Biochemist: What is the target, and where does the binder sit?

Structural biologist: It is a UspA domain-containing protein, of the universal stress protein family. The binder, a nanobody, covers a largely hydrophobic site formed by strands, a helix and neighboring loops. All structures and binding effects discussed here are predicted, not measured.

Biochemist: The target sequence is: MKILLAVDGSEYTRKMLDYVAAQRALFDNSHEYTVFNAQTPLPNHAASVVGSQATQDYYREEAQKVLEPAVAALSSRGLRASGTWKAGSAGETIGDFADQNGYDLVIMGSHGHGALGRLVMGSVANRVLAHSKVPVLLVR

The starting nanobody is: QVQLQESGGGLVQAGGSLRLSCAASGNISNILLIGWYRQAPGKEREFVAGILGERIVYADSVKGRFTISRDNAKNTVYLQMNSLKPEDTAVYYCAALDAVLATVYWGQGTQVTVSS

Here is the predicted structure of the unmutated complex.
């Protein structure tokens, strides 16, 4: 299976990654794992001021702060994963990426940080479902 | 609670066929994934085929030879195994994943032996 692990650096993401690694008999190395981070877009005004290259460099740097520890945590438990990111609102971006790239399953924490760093309960998952038919597993 | 009971394993000649059955009982309304894993002697358990919602997924090693299907009236999942090879020799386990509790359930396993 192609499995997308949606991450935001919260404790709920960490619990989700621990769950996947603990259920190693089901989530084995015959599956393809991608750790995915949706970066909250800068406001249009701020993006215009700094320019497109600086905006992309900012997104890449912030995404790597989330992606690198997640990939390392999985690797330390014997699961190989790649990391990638995309700028956009979390729910739509996760759903669109999973659908456009042929993922079979999305795994997410039950809570996370939405736009502006707010804790979001289930709304990201609902928006993923609205933007894709890919099955979603929520881990508490 | 979910209970999984496999059947249909046995000894078969290379090129032969077997059909495995997995009967599911208990609270199955929230099952996201139901399917088959296998474990060969001295190897780790590996994915074979699964039904994930309405989607069917196969491991590359079994595509075109194995077919997974479901009878919802009987709450039973089938694995039709055709063109069997000695490397298909394993204990085959039925597995289910509950979407709400994120709980994984396993059957007891059924032995498939393919002689050359």
């Amino acid at each position: 299976m192609k499995i997308l692990l949606a991450v935001d650096g919260s404790e709920y993401t960490r619990k989700m990654l621990d769950y996947v690694a603990a259920q190693r008999a089901l989530f084995d190395n015959s599956h393809e794992y991608t750790v995915f981070n949706a970066q909250t877009p800068l406001p249009n005004h701020a993006a215009s001021v700094v320019g497109s290259q600086a905006t992309q460099d900012y997104y890449r740097e912030e995404a790597q702060k989330v992606l690198e520890p997640a990939v390392a945590a999985l690797s330390s438990r014997g699961l190989r994963a790649s990391g990638t990111w995309k700028a956009g609102s979390a729910g739509e971006t996760i759903g669109d990426f999973a659908d456009q790239n042929g993922y079979d399953l999305v795994i997410m924490g039950s809570h996370g940080h939405g736009a502006l760093g707010r804790l979001v309960m289930g709304s990201v998952a609902n928006r993923v479902l609205a933007h894709s038919k890919v099955p979603v597993l929520l881990v508490r | 609670q979910v209970q999984l009971q496999e059947s249909g394993g046995g000894l078969v000649q290379a090129g032969g066929s077997l059909r495995l059955s997995c009967a599911a009982s208990g609270n199955i309304s929230n099952i996201l994934l139901i399917g088959w894993y296998r474990q060969a002697p001295g190897k780790e358990r590996e994915f074979v085929a699964g039904i994930l919602g309405e989607r069917i997924v196969y491991a590359d090693s079994v595509k075109g030879r194995f077919t997974i299907s479901r009878d919802n009236a009987k709450n039973t999942v089938y694995l039709q195994m055709n063109s069997l090879k000695p490397e298909d020799t394993a204990v085959y386990y039925c597995a289910a994943l509950d979407a709400v509790l994120a709980t994984v359930y396993w059957g007891q396993g059924t032995q498939v032996t393919v002689s050359s």

Numbering runs sequentially along each chain, not by an antibody scheme. What does Leu97→Ile do in CDR3?

Structural biologist: Leu97 grazes the target's Tyr19, Leu26, Phe27 and Leu137. Computed binding goes down sharply. Isoleucine keeps no consistent contact, perhaps because branching near the backbone fits poorly here.

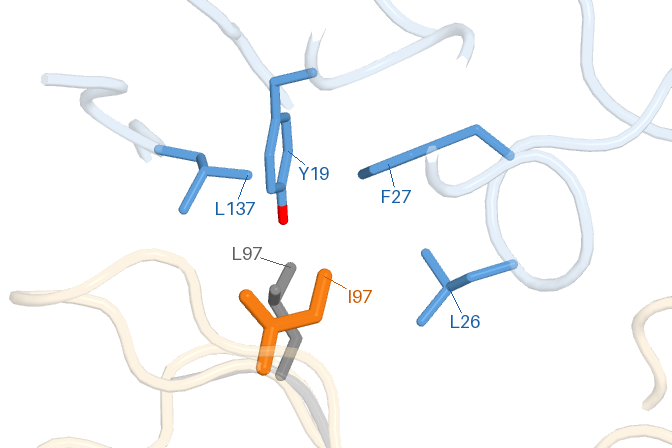
Leu97→Ile beside target Tyr19, Leu26, Phe27 and Leu137, with the old side chain gray, the new one orange and target residues blue. Only one of the repeated predictions is pictured each time, with dashes for its possible hydrogen bonds; the discussion ignores those that don't recur across predictions.

Biochemist: And Leu101→Thr, in the same loop?

Structural biologist: Leu101 has no lasting contact with the target. The edit is computed to be favorable, and this mutant becomes the working design, the baseline for further edits. Threonine has no lasting contact either, so contacts don't explain the gain.

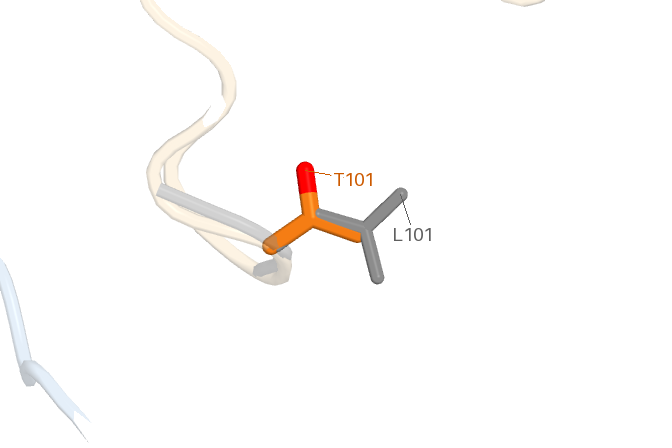
Leu101→Thr, with no target residue near enough to draw.

Biochemist: What about Arg55→Lys in CDR2?

Structural biologist: In the working design, Arg55 rests against target Val134 and Pro135. Computed binding is essentially unchanged, and arginine stays. Lysine forms a salt bridge with target Asp104, apparently an even trade.

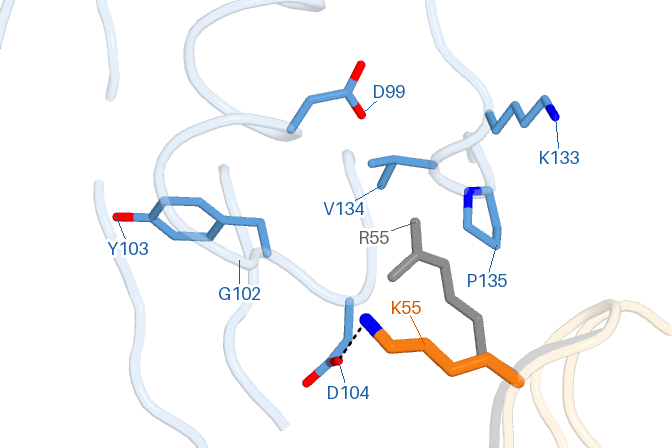
Arg55→Lys near target Asp104, Val134 and Pro135.

Biochemist: How does Leu33→Glu fare in CDR1?

Structural biologist: Leu33 brushes target Met1 and Leu26. The modelled interface deteriorates badly, and the nanobody can't be placed reliably. A carboxylate probably pays heavily for shedding water beside those nonpolar residues.

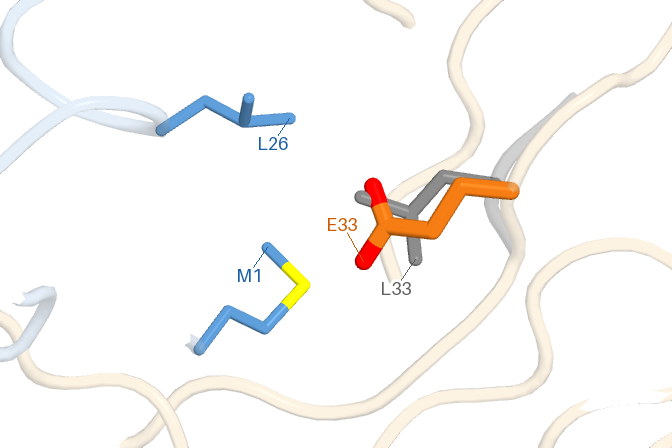
Leu33→Glu beside target Met1 and Leu26.

Biochemist: And next door, Leu32→Ile?

Structural biologist: Leu32 lies against target Leu137. This mutant is expected to be a much weaker binder. Isoleucine meets target Pro135 instead, while binder Arg55 gains a salt bridge to target Asp104. Since the side chains are isomers, shape seems to matter beyond hydrophobicity.

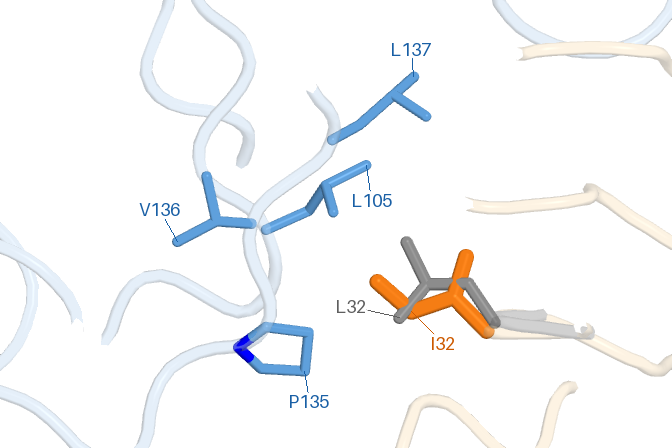
Leu32→Ile with target Leu105, Pro135 and Leu137.

Biochemist: What about Leu32→Gln?

Structural biologist: Replacing the same partner of target Leu137 is computed to be strongly unfavorable. No dependable binding arrangement emerges, plausibly because a polar amide suits this greasy patch poorly.

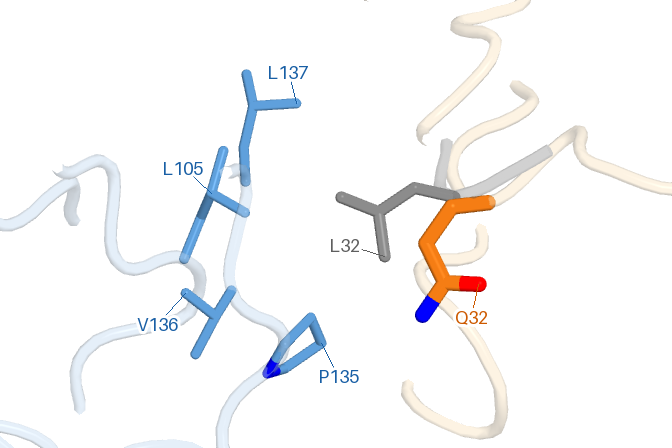
Leu32→Gln with target Leu105, Pro135 and Leu137.

Biochemist: Back in CDR3, what does Val104→Ser do?

Structural biologist: The binder's Val104 nestles against target Gln23 and Leu26. Computed binding goes down steeply, leaving the nanobody's position uncertain. A small hydroxyl side chain likely can't replace valine's nonpolar packing.

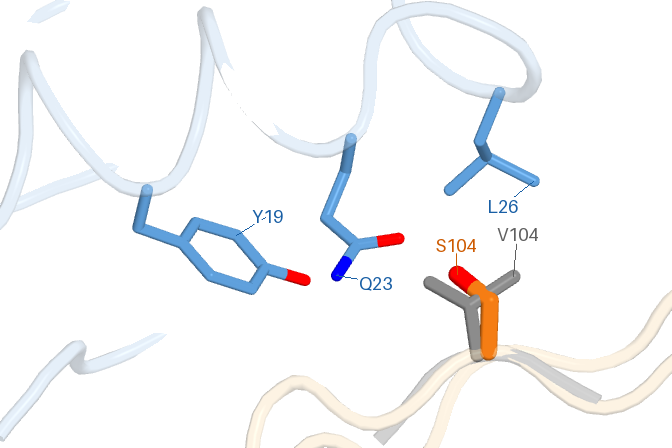
Val104→Ser, with the binders superimposed, near target Tyr19, Gln23 and Leu26.

Biochemist: And Val104→His?

Structural biologist: This puts a ring where valine meets target Gln23 and Leu26. The modelled interface deteriorates greatly. The nanobody sits differently, with histidine against target His45, suggesting that the original spot doesn't accommodate a larger, polar group.

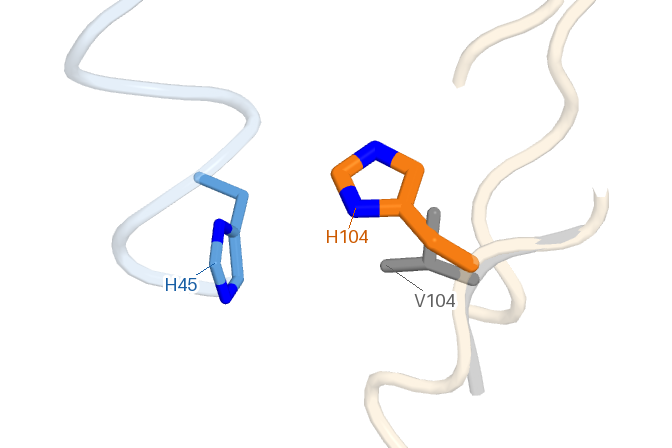
Val104→His, with the binders superimposed, beside target His45.

Biochemist: What happens with Arg55→Phe?

Structural biologist: Arginine lies along target Val134 and Pro135, and with phenylalanine computed binding goes down. The ring contacts target Lys133 and Pro135, while binder Leu97 loses its contact with target Leu26. Given lysine's result, a flexible, positive side chain may suit this position better.

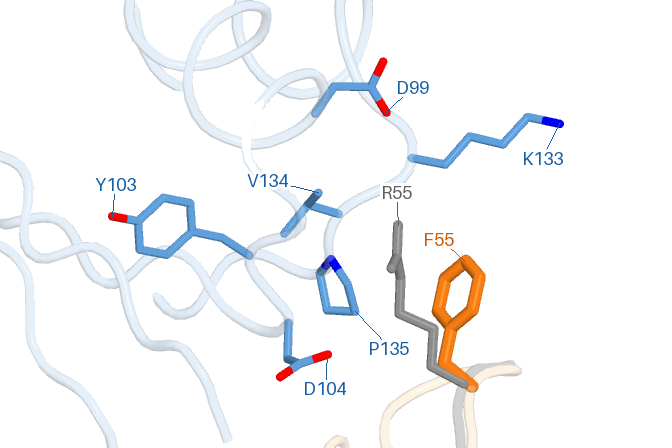
Arg55→Phe near target Lys133, Val134 and Pro135.

Biochemist: How about Leu97→Gly?

Structural biologist: In the working design, Leu97 leans on target Leu26. A far weaker binder is expected, and its placement is unresolved. Removing the side chain probably leaves a gap and loosens CDR3.

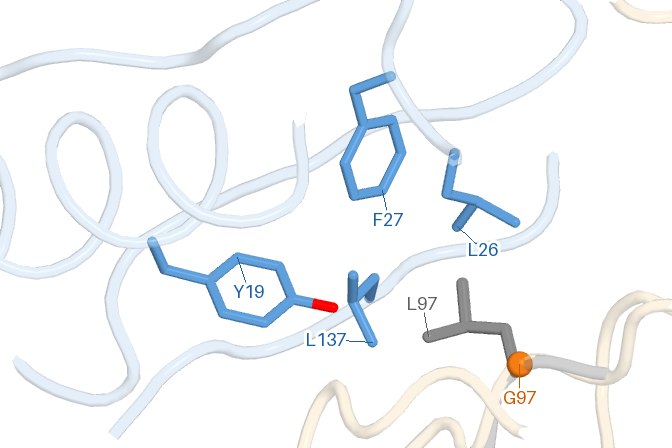
Leu97→Gly, with the binders superimposed, near target Tyr19, Leu26, Phe27 and Leu137.

Biochemist: And Leu52→Met in CDR2?

Structural biologist: Leu52 fits against target Asp104, Leu105 and Pro135. The edit is computed to be unfavorable. Methionine trades Pro135 for target Met1, while binder Leu32 picks up Pro135. The flexible, unbranched chain may fill this space less snugly.

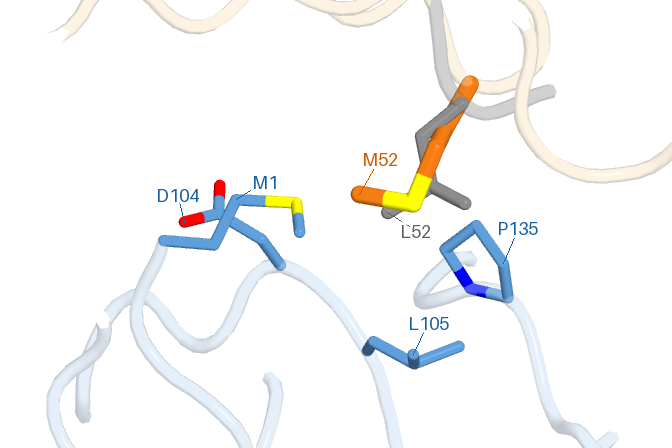
Leu52→Met among target Met1, Asp104, Leu105 and Pro135.

Biochemist: What does Val57→Trp do, further along CDR2?

Structural biologist: Val57 touches target Met1 and Asp104. Computed binding goes down dramatically, with no trustworthy placement of the nanobody. The indole is probably too bulky for the space.

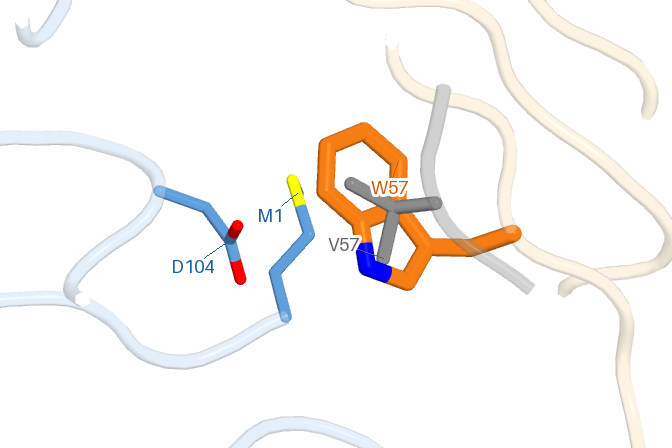
Val57→Trp beside target Met1 and Asp104.

Biochemist: And Ala102→Asn in CDR3?

Structural biologist: Ala102 sits against target Tyr19 and hydrogen-bonds to it through the backbone. The modelled interface deteriorates severely. The nanobody adopts another orientation, with asparagine on target Pro43. Its amide may be too polar for the original surroundings.

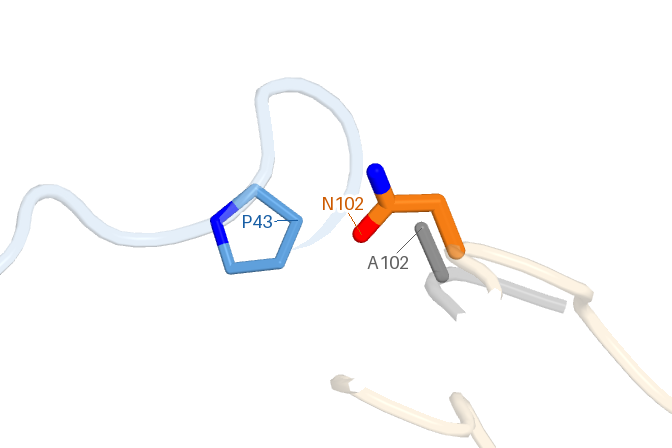
Ala102→Asn, with the binders superimposed, beside target Pro43.

Biochemist: What about Val57→Tyr?

Structural biologist: Again valine's partners are target Met1 and Asp104, and the mutant is expected to be a weaker binder. Tyrosine keeps both and hydrogen-bonds to Asp104, while binder Glu44 gains a salt bridge to target Arg24. However, binder Leu32, Tyr37 and Phe47 lose their respective interactions with target Leu137, His31 and Met1. Fitting the ring seemingly disturbs the wider interface.

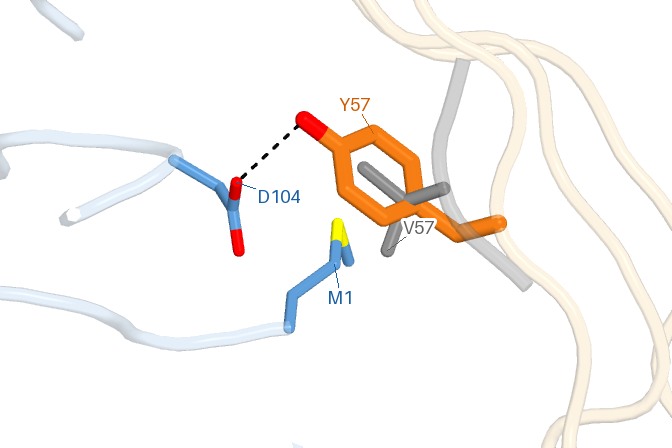
Val57→Tyr beside target Met1 and Asp104.

Biochemist: How does Leu97→Arg fare?

Structural biologist: It brings a charge to where leucine meets target Leu26, and is computed to be highly unfavorable. The complex has no reliable arrangement, likely because arginine is too long and polar for this hydrophobic cluster.

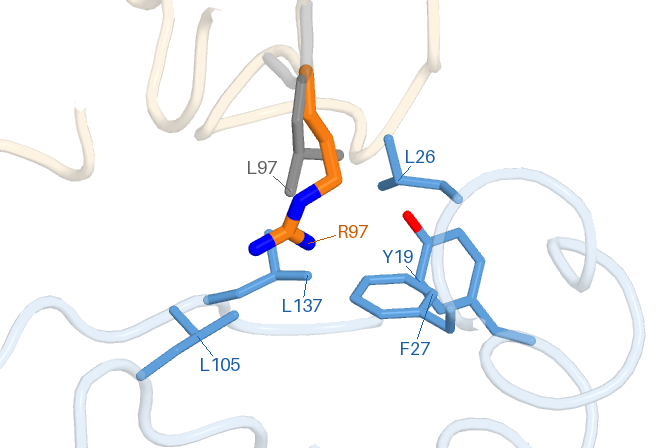
Leu97→Arg, with the binders superimposed, near target Tyr19, Leu26, Phe27 and Leu137.

Biochemist: And Leu97→Val?

Structural biologist: That shortens the side chain facing target Leu26. Computed binding goes down. Yet valine touches target Leu26 and Leu137, and binder Leu32, Leu33 and Leu52 gain contacts with target Pro135, Leu26 and Met1, respectively. Contacts don't account for the loss; as with isoleucine, branching near the backbone may be responsible.

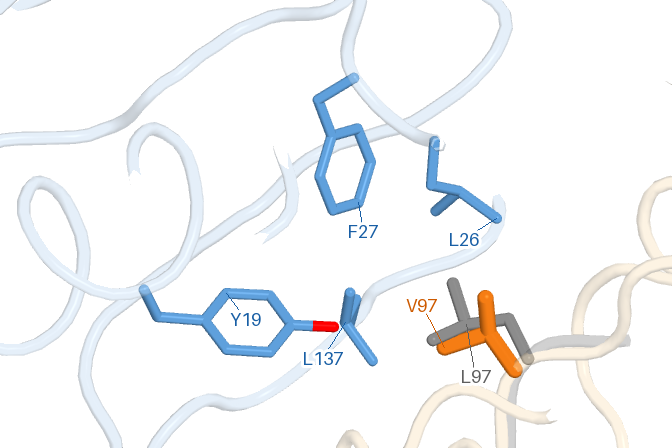
Leu97→Val with target Tyr19, Leu26, Phe27 and Leu137.

Biochemist: What does Gly53→Asp do in CDR2?

Structural biologist: Gly53 makes no persistent target contact. The modelled interface improves, so the edit joins Thr101 in the working design. Aspartate reaches target Pro135, binder Glu44 gains a salt bridge to target Arg24, and binder Arg55 hydrogen-bonds to the backbone of target Lys133. Replacing glycine may steady the loop while adding packing.

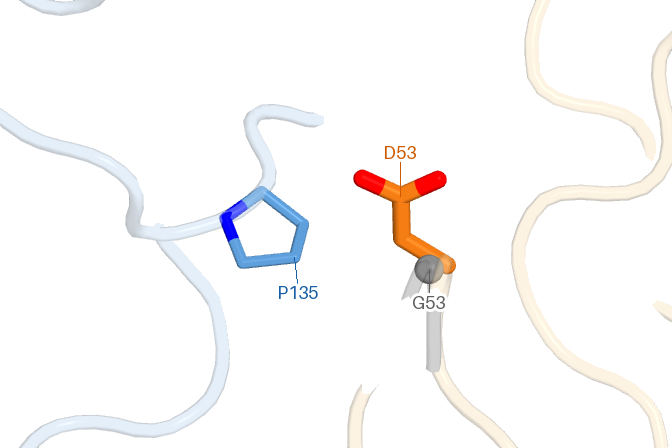
Gly53→Asp beside target Pro135.

Biochemist: And Ala102→Leu?

Structural biologist: Alanine has its packing and backbone hydrogen bond with target Tyr19. Computed binding goes up, and the edit is kept. Leucine preserves both interactions and extends to target Leu137 and Val139. Similarly sized asparagine fares poorly, so the benefit probably comes from added nonpolar surface.

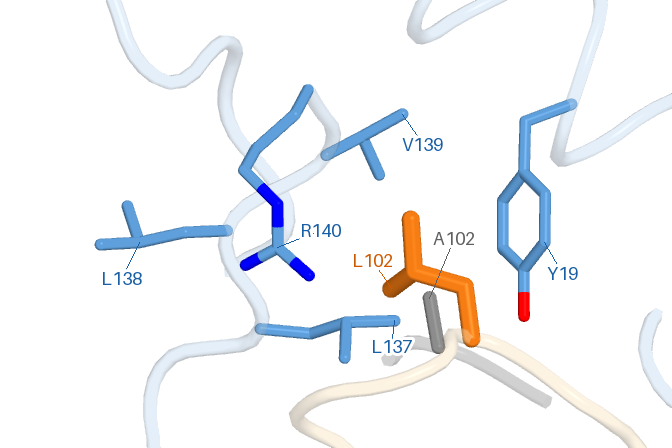
Ala102→Leu with target Tyr19, Leu137 and Val139.

Biochemist: Which design comes out best overall?

Structural biologist: The one combining Gly53→Asp, Leu101→Thr and Ala102→Leu. Its interface is predicted with confidence, and it is expected to be a much stronger binder than the starting nanobody.

Its sequence is: QVQLQESGGGLVQAGGSLRLSCAASGNISNILLIGWYRQAPGKEREFVAGILDERIVYADSVKGRFTISRDNAKNTVYLQMNSLKPEDTAVYYCAALDAVTLTVYWGQGTQVTVSS

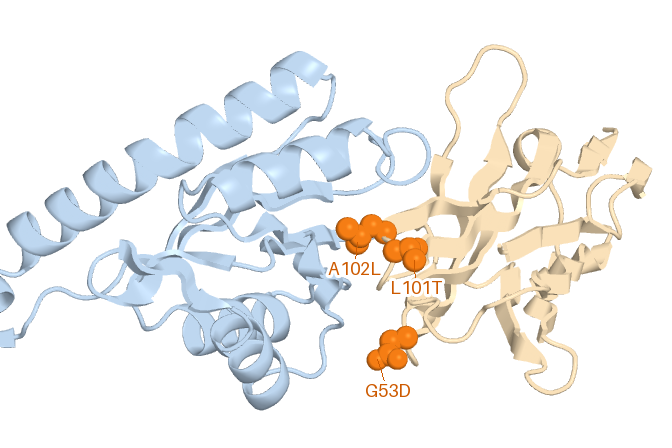
The whole final complex, with the target pale blue, the binder pale orange and the side chains from Gly53→Asp, Leu101→Thr and Ala102→Leu as orange spheres.

Biochemist: So what does this target want from a binder?

Structural biologist: The predictions favor closely fitted aliphatic side chains. Binder leucines at 32, 33, 97 and 102 cover the target's Tyr19, Leu26, Leu137 and Val139, while binder Leu52 meets target Leu105 and Pro135. Compact valines suit binder positions 57 and 104. Elsewhere on the binder, they favor aspartate at 53, threonine at 101, and arginine or lysine at 55.

The framework also takes part, though no mutant tests it: Tyr37 and Trp106 meet target Leu26, Phe47 meets target Met1 and His31, and Glu44 pairs with target Arg24.

The predictions argue against polar or charged groups at binder positions 32, 33, 97, 102 and 104, aromatic rings at 55 and 57, and glycine at 97. Even conservative replacements of leucine at 32, 52 and 97 lower computed binding, so shape appears to matter as well as hydrophobicity.